# Mutating a nanobody against a DsrE family protein

The target is a DsrE family protein from a Nitrospirota bacterium.

Target sequence: MAAYLILISSAPDTKNFNRVFYTAGSLREDKNDVSLFFIQDGVRAAIDSDWPTKRELDKLINSGVKCYALDEDLRLRGFEKSILLSEIIPAGYNELVELMAAEGVSTLGAF

Starting nanobody, numbered sequentially along the chain: QVQLVESGGGLVQAGGSLRLSCGASGTTSPFFFSGWYRQASGKQRELVASILSDIFTKYADSVKGRFTISRDNAKNTVYLQMNSLKPEDTAVYYCKAILIEDDELYDYWGQGTQVTVSS

A model of the two together, with the target as the first chain:
């Protein structure tokens, strides 16, 4: 079993977002441990908005994918906790580093 | 054919200092994440110090105040300055780096360098 952390730095439905989002889905279909961590503009996926691939995110979460959003990037964009989707785990730099540093974890992303 | 090359390990007496270096060869890509890990004989490997881009550093409690992680982007190198060394710091030290290559992240490990602190 391989473990992956997927960093998503682009807003939903952009080219780079879709590329890494597809990769996460493919890795999960292969029964790998997958976590998504939204940073920068990617945190827009973590708020209650009606983006076209939101249903696909729900499928990943239901399959066991953990989803995080960087507290700092949410705060910098003025997003309050009240608009954060309940399935998304808000996390800071310390948690991001712990996930990136974990034994056996590969970090992927597109910028 | 990116390689992380570690140097600076060796034998040192307690109270001494060492500076570990980890350079990325075969690339000019910037570091997104760099970390130093250590593994003492018979123990699990642990994160000692990490630096995320230029914005966040993290240290294990056992090394805070004694170790400093830094990087030199011009040399594509990350450093671990280890001061006030103790016998408990004896371990193989590993470098990990995550690089941004063609707008994607790639992670690499070094082969490790031995640090031995004698009493």
């Amino acid at each position: 079993m391989a473990a992956y952390l997927i960093l998503i730095s682009s807003a939903p439905d952009t080219k780079n977002f879709n590329r890494v989002f597809y990769t996460a889905g493919s890795l999960r279909e292969d029964k790998n441990d997958v976590s998504l961590f939204f940073i920068q503009d990617g945190v827009r996926a973590a708020i209650d908005s009606d983006w076209p691939t939101k249903r696909e995110l729900d499928k990943l979460i239901n399959s066991g994918v953990k989803c995080y959003a960087l507290d700092e990037d949410l705060r910098l964009r003025g997003f309050e906790k009240s608009i954060l989707l309940s399935e998304i785990i808000p996390a800071g730099y310390n948690e991001l580093v712990e996930l990136m540093a974990a034994e056996g974890v590969s970090t992927l992303g597109a910028f | 054919q990116v390689q992380l090359v570690e140097s600076g390990g060796g034998l040192v007496q307690a109270g001494g200092s060492l500076r570990l270096s980890c350079g990325a060869s075969g690339t000019t890509s910037p570091f997104f994440f760099s970390g130093w890990y250590r593994q003492a004989s018979g123990k699990q490997r642990e994160l000692v110090a990490s630096i995320l881009s230029d914005i966040f550093t993290k240290y294990a409690d056992s090394v805070k105040g004694r170790f400093t992680i830094s990087r030199d982007n011009a040399k594509n190198t990350v450093y671990l300055q280890m001061n006030s060394l103790k016998p408990e710091d004896t371990a193989v030290y590993y470098c990990k780096a995550i690089l941004i290559e063609d707008d994607e992240l790639y992670d690499y490990w070094g082969q490790g360098t031995q640090v031995t602190v004698s009493s």

All structures and effects described here are computed, and none has been confirmed by experiment.

## F33L + L52V

What happens when F33 in CDR1 and L52 in CDR2 both shrink? F33L + L52V is predicted to impair binding severely, with no reliable pose. In the parent sequence, the best design so far, both touch target V97 and M100, and L52 also reaches target Y93 and L96. Smaller side chains may underfill this hydrophobic helix face.

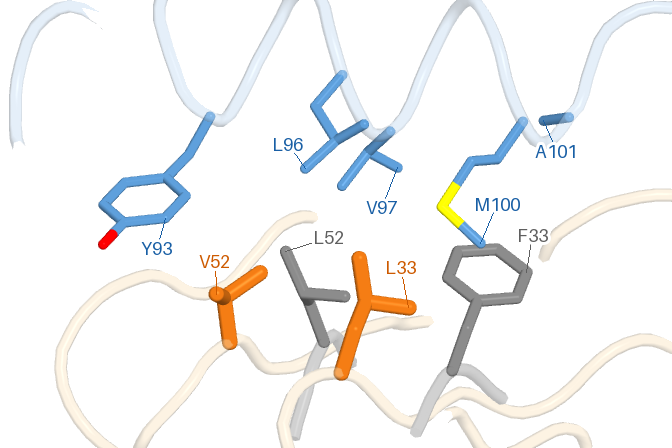
L52V and F33L near target Y93, L96, V97, M100 and A101, with old side chains gray, new ones orange and target residues blue. Throughout, dashed lines are the polar contacts of just the one model drawn; the text follows the consensus of the predictions, so the two can differ.

## S50T + F56Y + E104R + D107Y

How does this combination across CDR2 and CDR3 fare? It brings a large predicted loss and no dependable pose. The parent's E104 forms a salt bridge with target R19, so arginine could turn attraction into repulsion. The other mutations may also contribute: F56 rests on target Y93, N94 and V97, while S50 and D107 only graze the target.

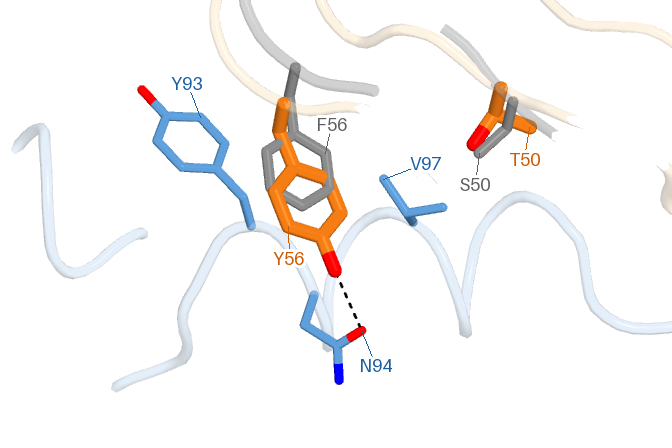
F56Y and S50T beside target Y93, N94 and V97.

## F56W + I98A

What comes of a larger ring in CDR2 and a smaller side chain in CDR3? F56W + I98A is predicted to improve binding and becomes the parent sequence. W56 keeps target Y93, N94 and V97 as neighbors, perhaps covering them more fully. A98 gives up packing against target T107, which binder L105 now touches. Neither mutation can be credited alone.

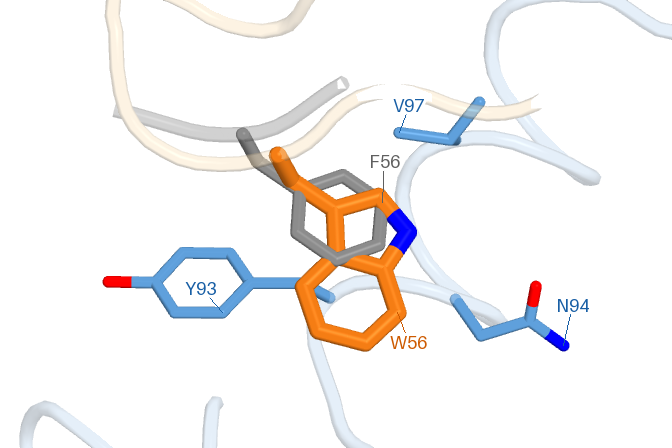
F56W beside target Y93, N94 and V97.

## F32M + L52M

Does methionine make a difference in CDR1 and CDR2? Predicted binding is essentially unchanged, so the parent stays. M52 retains leucine's contacts with target Y93, L96 and V97, as suits a flexible hydrophobic substitute. M32 keeps target F111 but loses target L7 and M100, with no evident net cost.

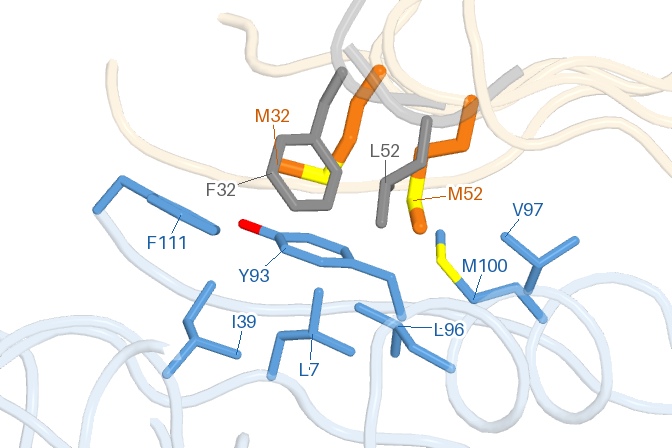
L52M and F32M among target L7, I39, Y93, L96, V97, M100 and F111.

## D103G + E104F

What follows from replacing two acidic CDR3 residues? D103G + E104F gives a predicted gain and is carried forward. G103 loses packing against target F111 but keeps the backbone hydrogen bond to it, which needs no side chain. F104 trades the salt bridge to target R19 for packing against target N16, R19 and V20. The ring's broad surface may be worth more than the charge pair, though the mutations are not separated.

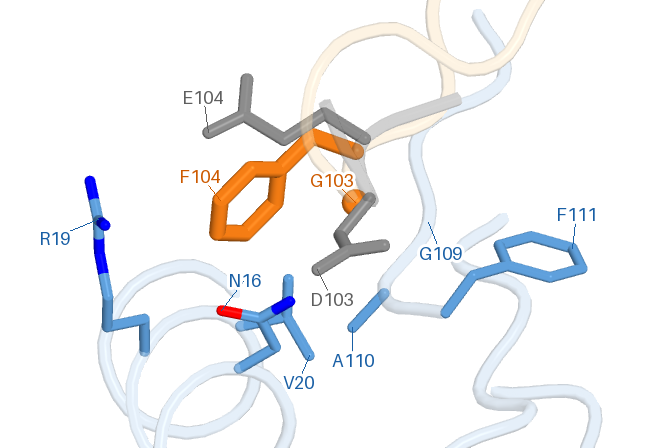
D103G and E104F with target N16, R19, V20, G109, A110 and F111.

## F33I + W56M + F104W + D107H

How do these changes in all three CDRs compare with the parent? The design is a much poorer predicted binder, with no trustworthy pose. It removes rings from target M100 and A101 (F33) and Y93, N94 and V97 (W56), and enlarges the ring beside target R19. It also replaces D107, which now hydrogen-bonds to target T107. Any of these could be responsible.

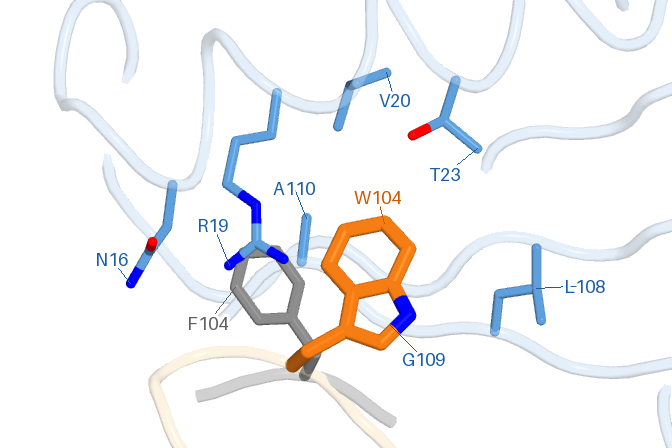
F104W near target N16, R19, V20, T23, L108, G109 and A110.

## F33M + W56I + I100W + Y106W

What if aromatic bulk shifts toward CDR3? This set is predicted to weaken binding sharply, and the pose is uncertain. F33 and W56 again lose their rings against the target helix. Tryptophan might also crowd target F111 and L108, which the parent's I100 and Y106 touch, respectively.

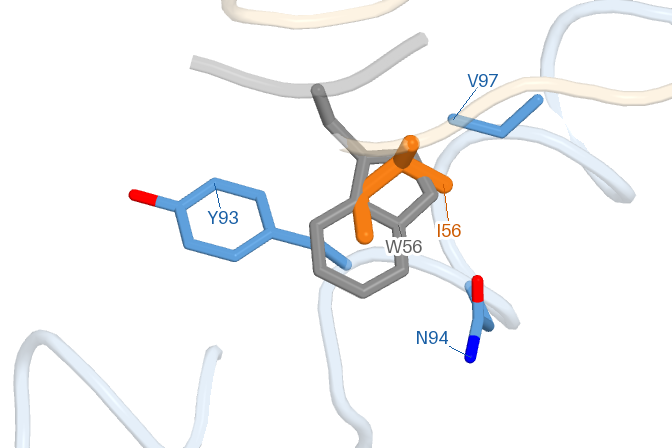
W56I beside target Y93, N94 and V97.

## I55G + Y106A

What is the effect of trimming one side chain each in CDR2 and CDR3? The predicted loss is large. G55 no longer touches target Y93, and A106 leaves target L108 and only brushes target T107. Binder D54 gains a hydrogen bond to target Y93, but this apparently cannot replace the lost hydrophobic packing.

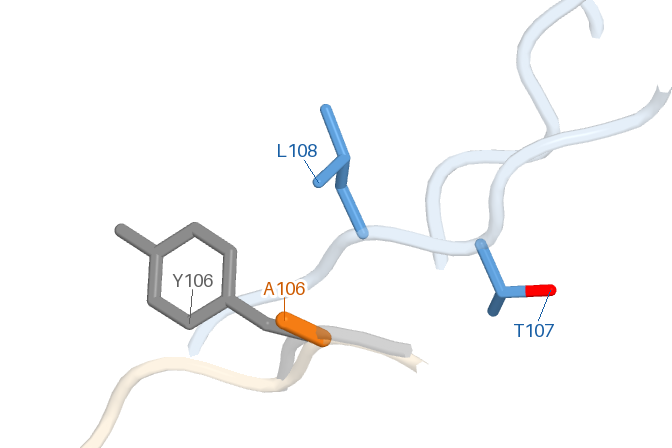
Y106A beside target T107 and L108.

## F33L + K58Y + K96W + D107T

Where does the design stand with these four substitutions? They are predicted to impair binding greatly, leaving no credible pose. The parent's K58 bonds with target N94 and E98, and its K96 with the backbone of target M100 and V105. Aromatic replacements lack lysine's charged amine, a plausible cost alongside changing F33 and D107.

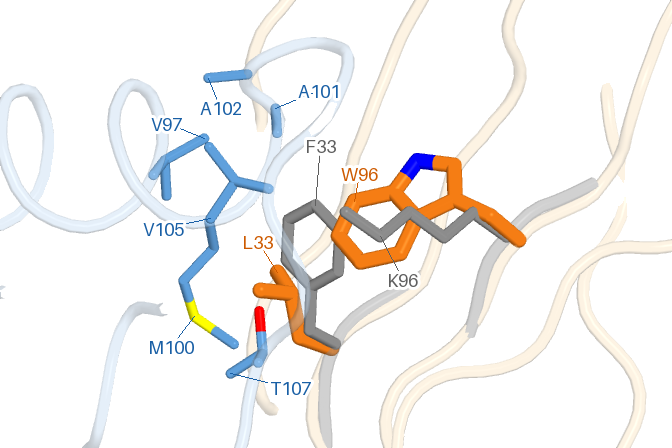
K96W and F33L, overlaid on the parent's pose, near target V97, M100, A101, A102, V105 and T107.

## F33A + L105Q

What do alanine in CDR1 and glutamine in CDR3 do? They make a far poorer predicted binder whose placement is unresolved. The parent's L105 nestles against target L7, L108, G109 and F111, a largely nonpolar site that probably suits an amide badly. Alanine also removes most of F33's surface for meeting target M100 and A101.

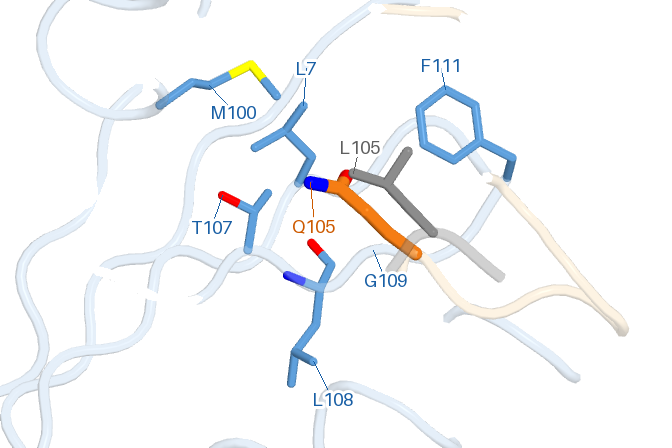
L105Q, overlaid on the parent's pose, among target L7, M100, T107, L108, G109 and F111.

## K58Y + D107H

How does the nanobody respond to rings at these CDR2 and CDR3 positions? A steep predicted loss follows, without a reliable pose. Tyrosine cannot reproduce K58's salt bridge with target E98, and histidine may fit poorly where the compact D107 hydrogen-bonds to target T107.

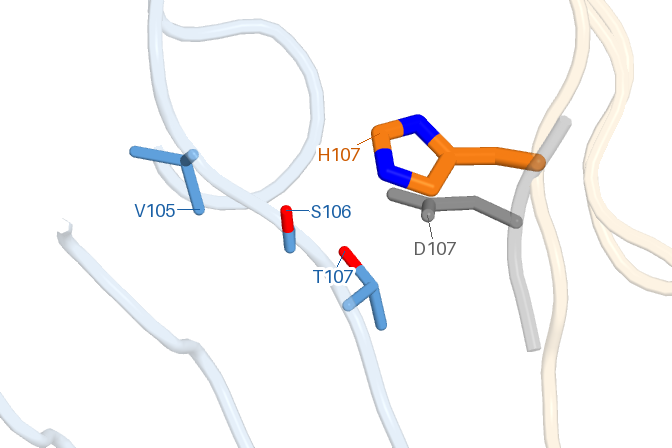
D107H beside target V105, S106 and T107.

## S29G + W56Y + A98I + D107N

What results from these mutations spread over the three CDRs? They are predicted to strengthen binding, and all enter the parent sequence. Y56 keeps contact with target Y93, N94 and V97, and the restored I98 again packs against target T107. N107, similar in shape to aspartate, retains the hydrogen bond to that threonine's backbone while losing the other. Position 29 makes no lasting contact either way.

The gain cannot be assigned to one mutation. It does suggest that the loss in the earlier design containing F56Y came from the accompanying changes.

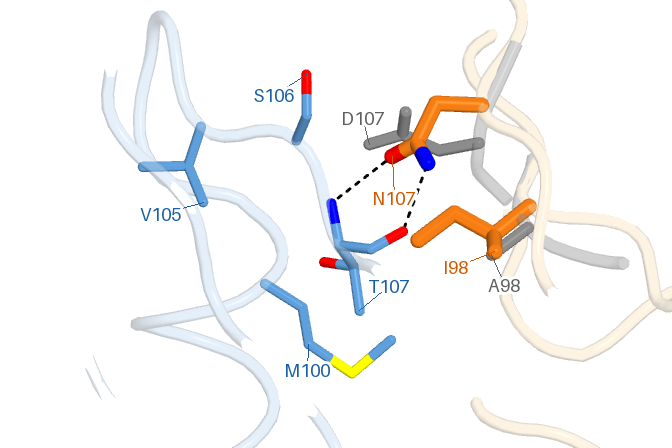
D107N and A98I near target M100, V105, S106 and T107.

## K58Y + I98L

What happens with tyrosine in CDR2 and leucine in CDR3? The pair is predicted to weaken binding markedly. Y58 still touches target V97 but loses the hydrogen bond to target N94 and the salt bridge to target E98. Framework Y37 and R45 also lose bonds to target A101 and E103, respectively. Since L98 keeps its contact with target T107, replacing the lysine is the likelier cause.

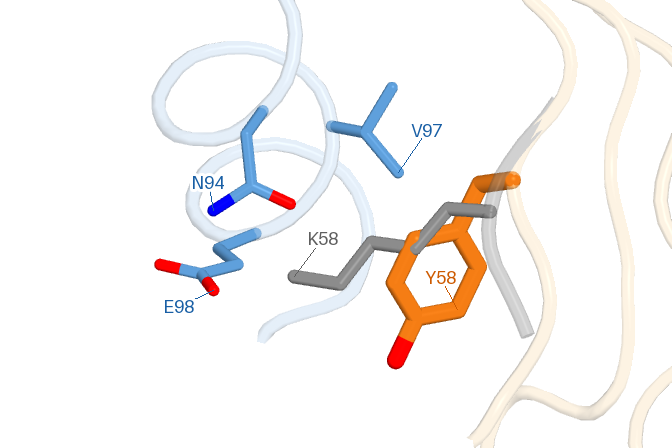
K58Y beside target N94, V97 and E98.

## I98K + F104Y

How does adding polar groups at two CDR3 positions turn out? The result is a large predicted loss and no settled pose. The parent's I98 packs against target T107, and its F104 against target R19 and A110. Burying a lysine charge could be costly, and the added hydroxyl may lack room or a partner.

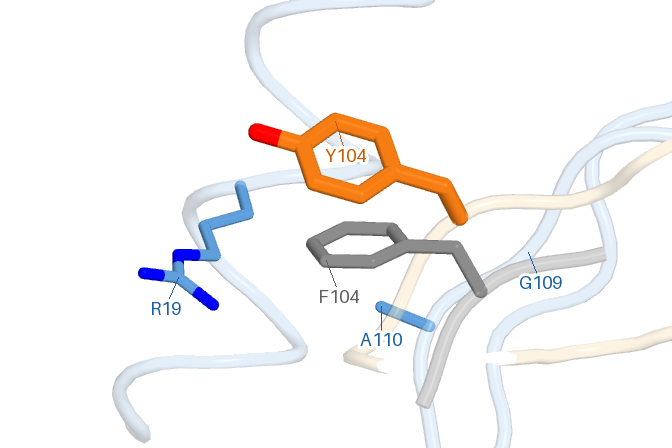
F104Y, overlaid on the parent's pose, near target R19, G109 and A110.

## L52K + F104D

What does introducing charges in CDR2 and CDR3 do? The design is a far poorer predicted binder, with no dependable pose. Lysine replaces a leucine lying against target Y93, V97 and M100, where a charge is probably unwelcome. Aspartate might pair with target R19, as the original glutamate did, but sacrifices the ring's packing.

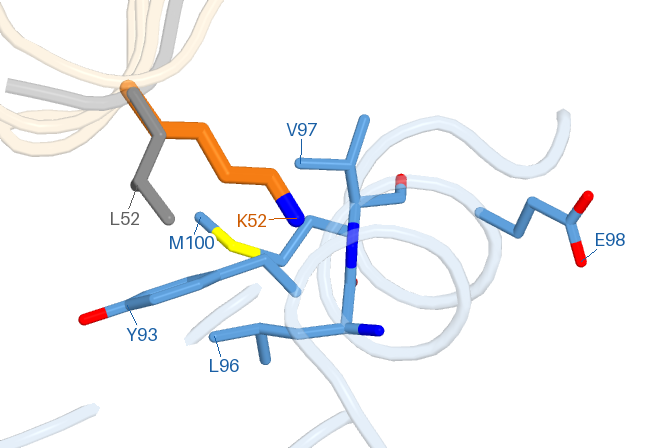
L52K, overlaid on the parent's pose, among target Y93, L96, V97, E98 and M100.

## F32I + F33Y + G103F + L105S

How does this reshaping of CDR1 and CDR3 perform? It is predicted to impair binding heavily, and no convincing pose emerges. The parent's F32 and L105 both meet target L7 and F111, so shrinking both may hollow out that cluster. Effects of F33Y beside target M100 and G103F beside target F111 cannot be separated from this.

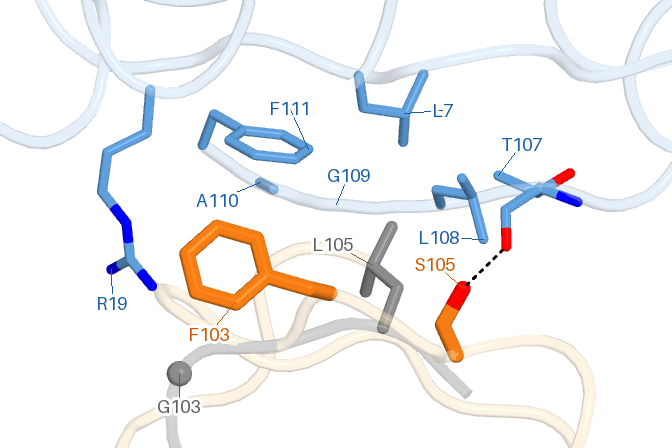
L105S and G103F with target L7, R19, T107, L108, G109, A110 and F111.

## K58H + G103R

What is the effect of histidine in CDR2 with arginine in CDR3? The pair gives a clear predicted loss. H58 only skims target V97, losing the bonds to target N94 and E98. R103 keeps the backbone hydrogen bond to target F111 and adds packing there, so the lost lysine again seems the likelier explanation.

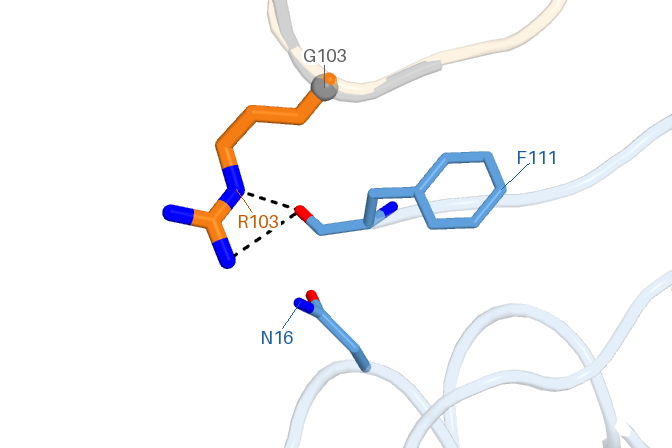
G103R beside target N16 and F111.

## L105F + N107P

What do phenylalanine and proline do in CDR3? They are predicted to weaken binding greatly. F105 keeps leucine's contacts and adds target A110, but P107 loses the packing against target S106 and the hydrogen bond to target T107. Proline lacks a backbone NH and may distort the loop. The larger ring could matter too, as binder F32 loses contact with target F111.

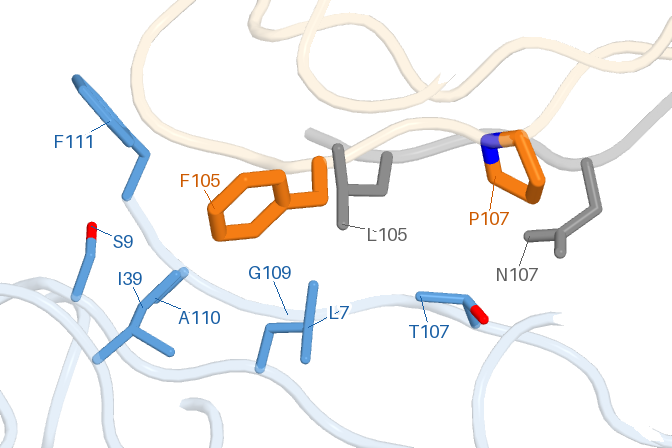
L105F and N107P with target L7, S9, I39, T107, G109, A110 and F111.

## The resulting nanobody

The best design carries S29G + F56Y + D103G + E104F + D107N. It is a far better predicted binder than the start, with a confidently modelled interface.

Final sequence: QVQLVESGGGLVQAGGSLRLSCGASGTTGPFFFSGWYRQASGKQRELVASILSDIYTKYADSVKGRFTISRDNAKNTVYLQMNSLKPEDTAVYYCKAILIEDGFLYNYWGQGTQVTVSS

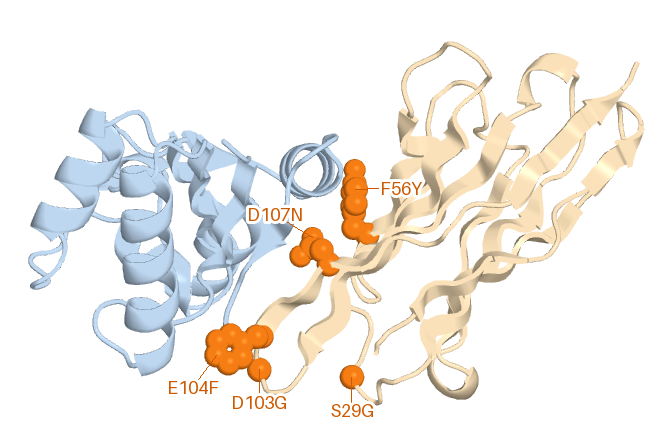
The final complex, with the target pale blue, the binder pale orange and side chains that differ from the start as orange spheres.

## What this target wants

Because mutations came in groups, preferences at single positions are inferences.

Against the target helix from Y93 to A101, the predictions favor hydrophobic binder residues: F33, leucine or methionine at 52, I55 and an aromatic ring at 56. Binder K58 supplies a charged amine for target N94 and E98, while framework Y37, L47 and R45 meet target A101 and E103.

Along the target's C-terminal stretch, they favor binder K96 for backbone hydrogen bonds, a nonpolar residue at 98, Y106 and a compact asparagine or aspartate at 107. Binder L105 joins F32 against target L7 and F111. Binder G103 and L105 hydrogen-bond through their backbones, and F104 covers target R19 and A110.

The predictions argue against replacing binder F33 or K58, since every design that does so loses ground. They also disfavor trimming I55 together with Y106, placing charge at 52 or 98, making 105 polar, and putting a ring or proline at 107.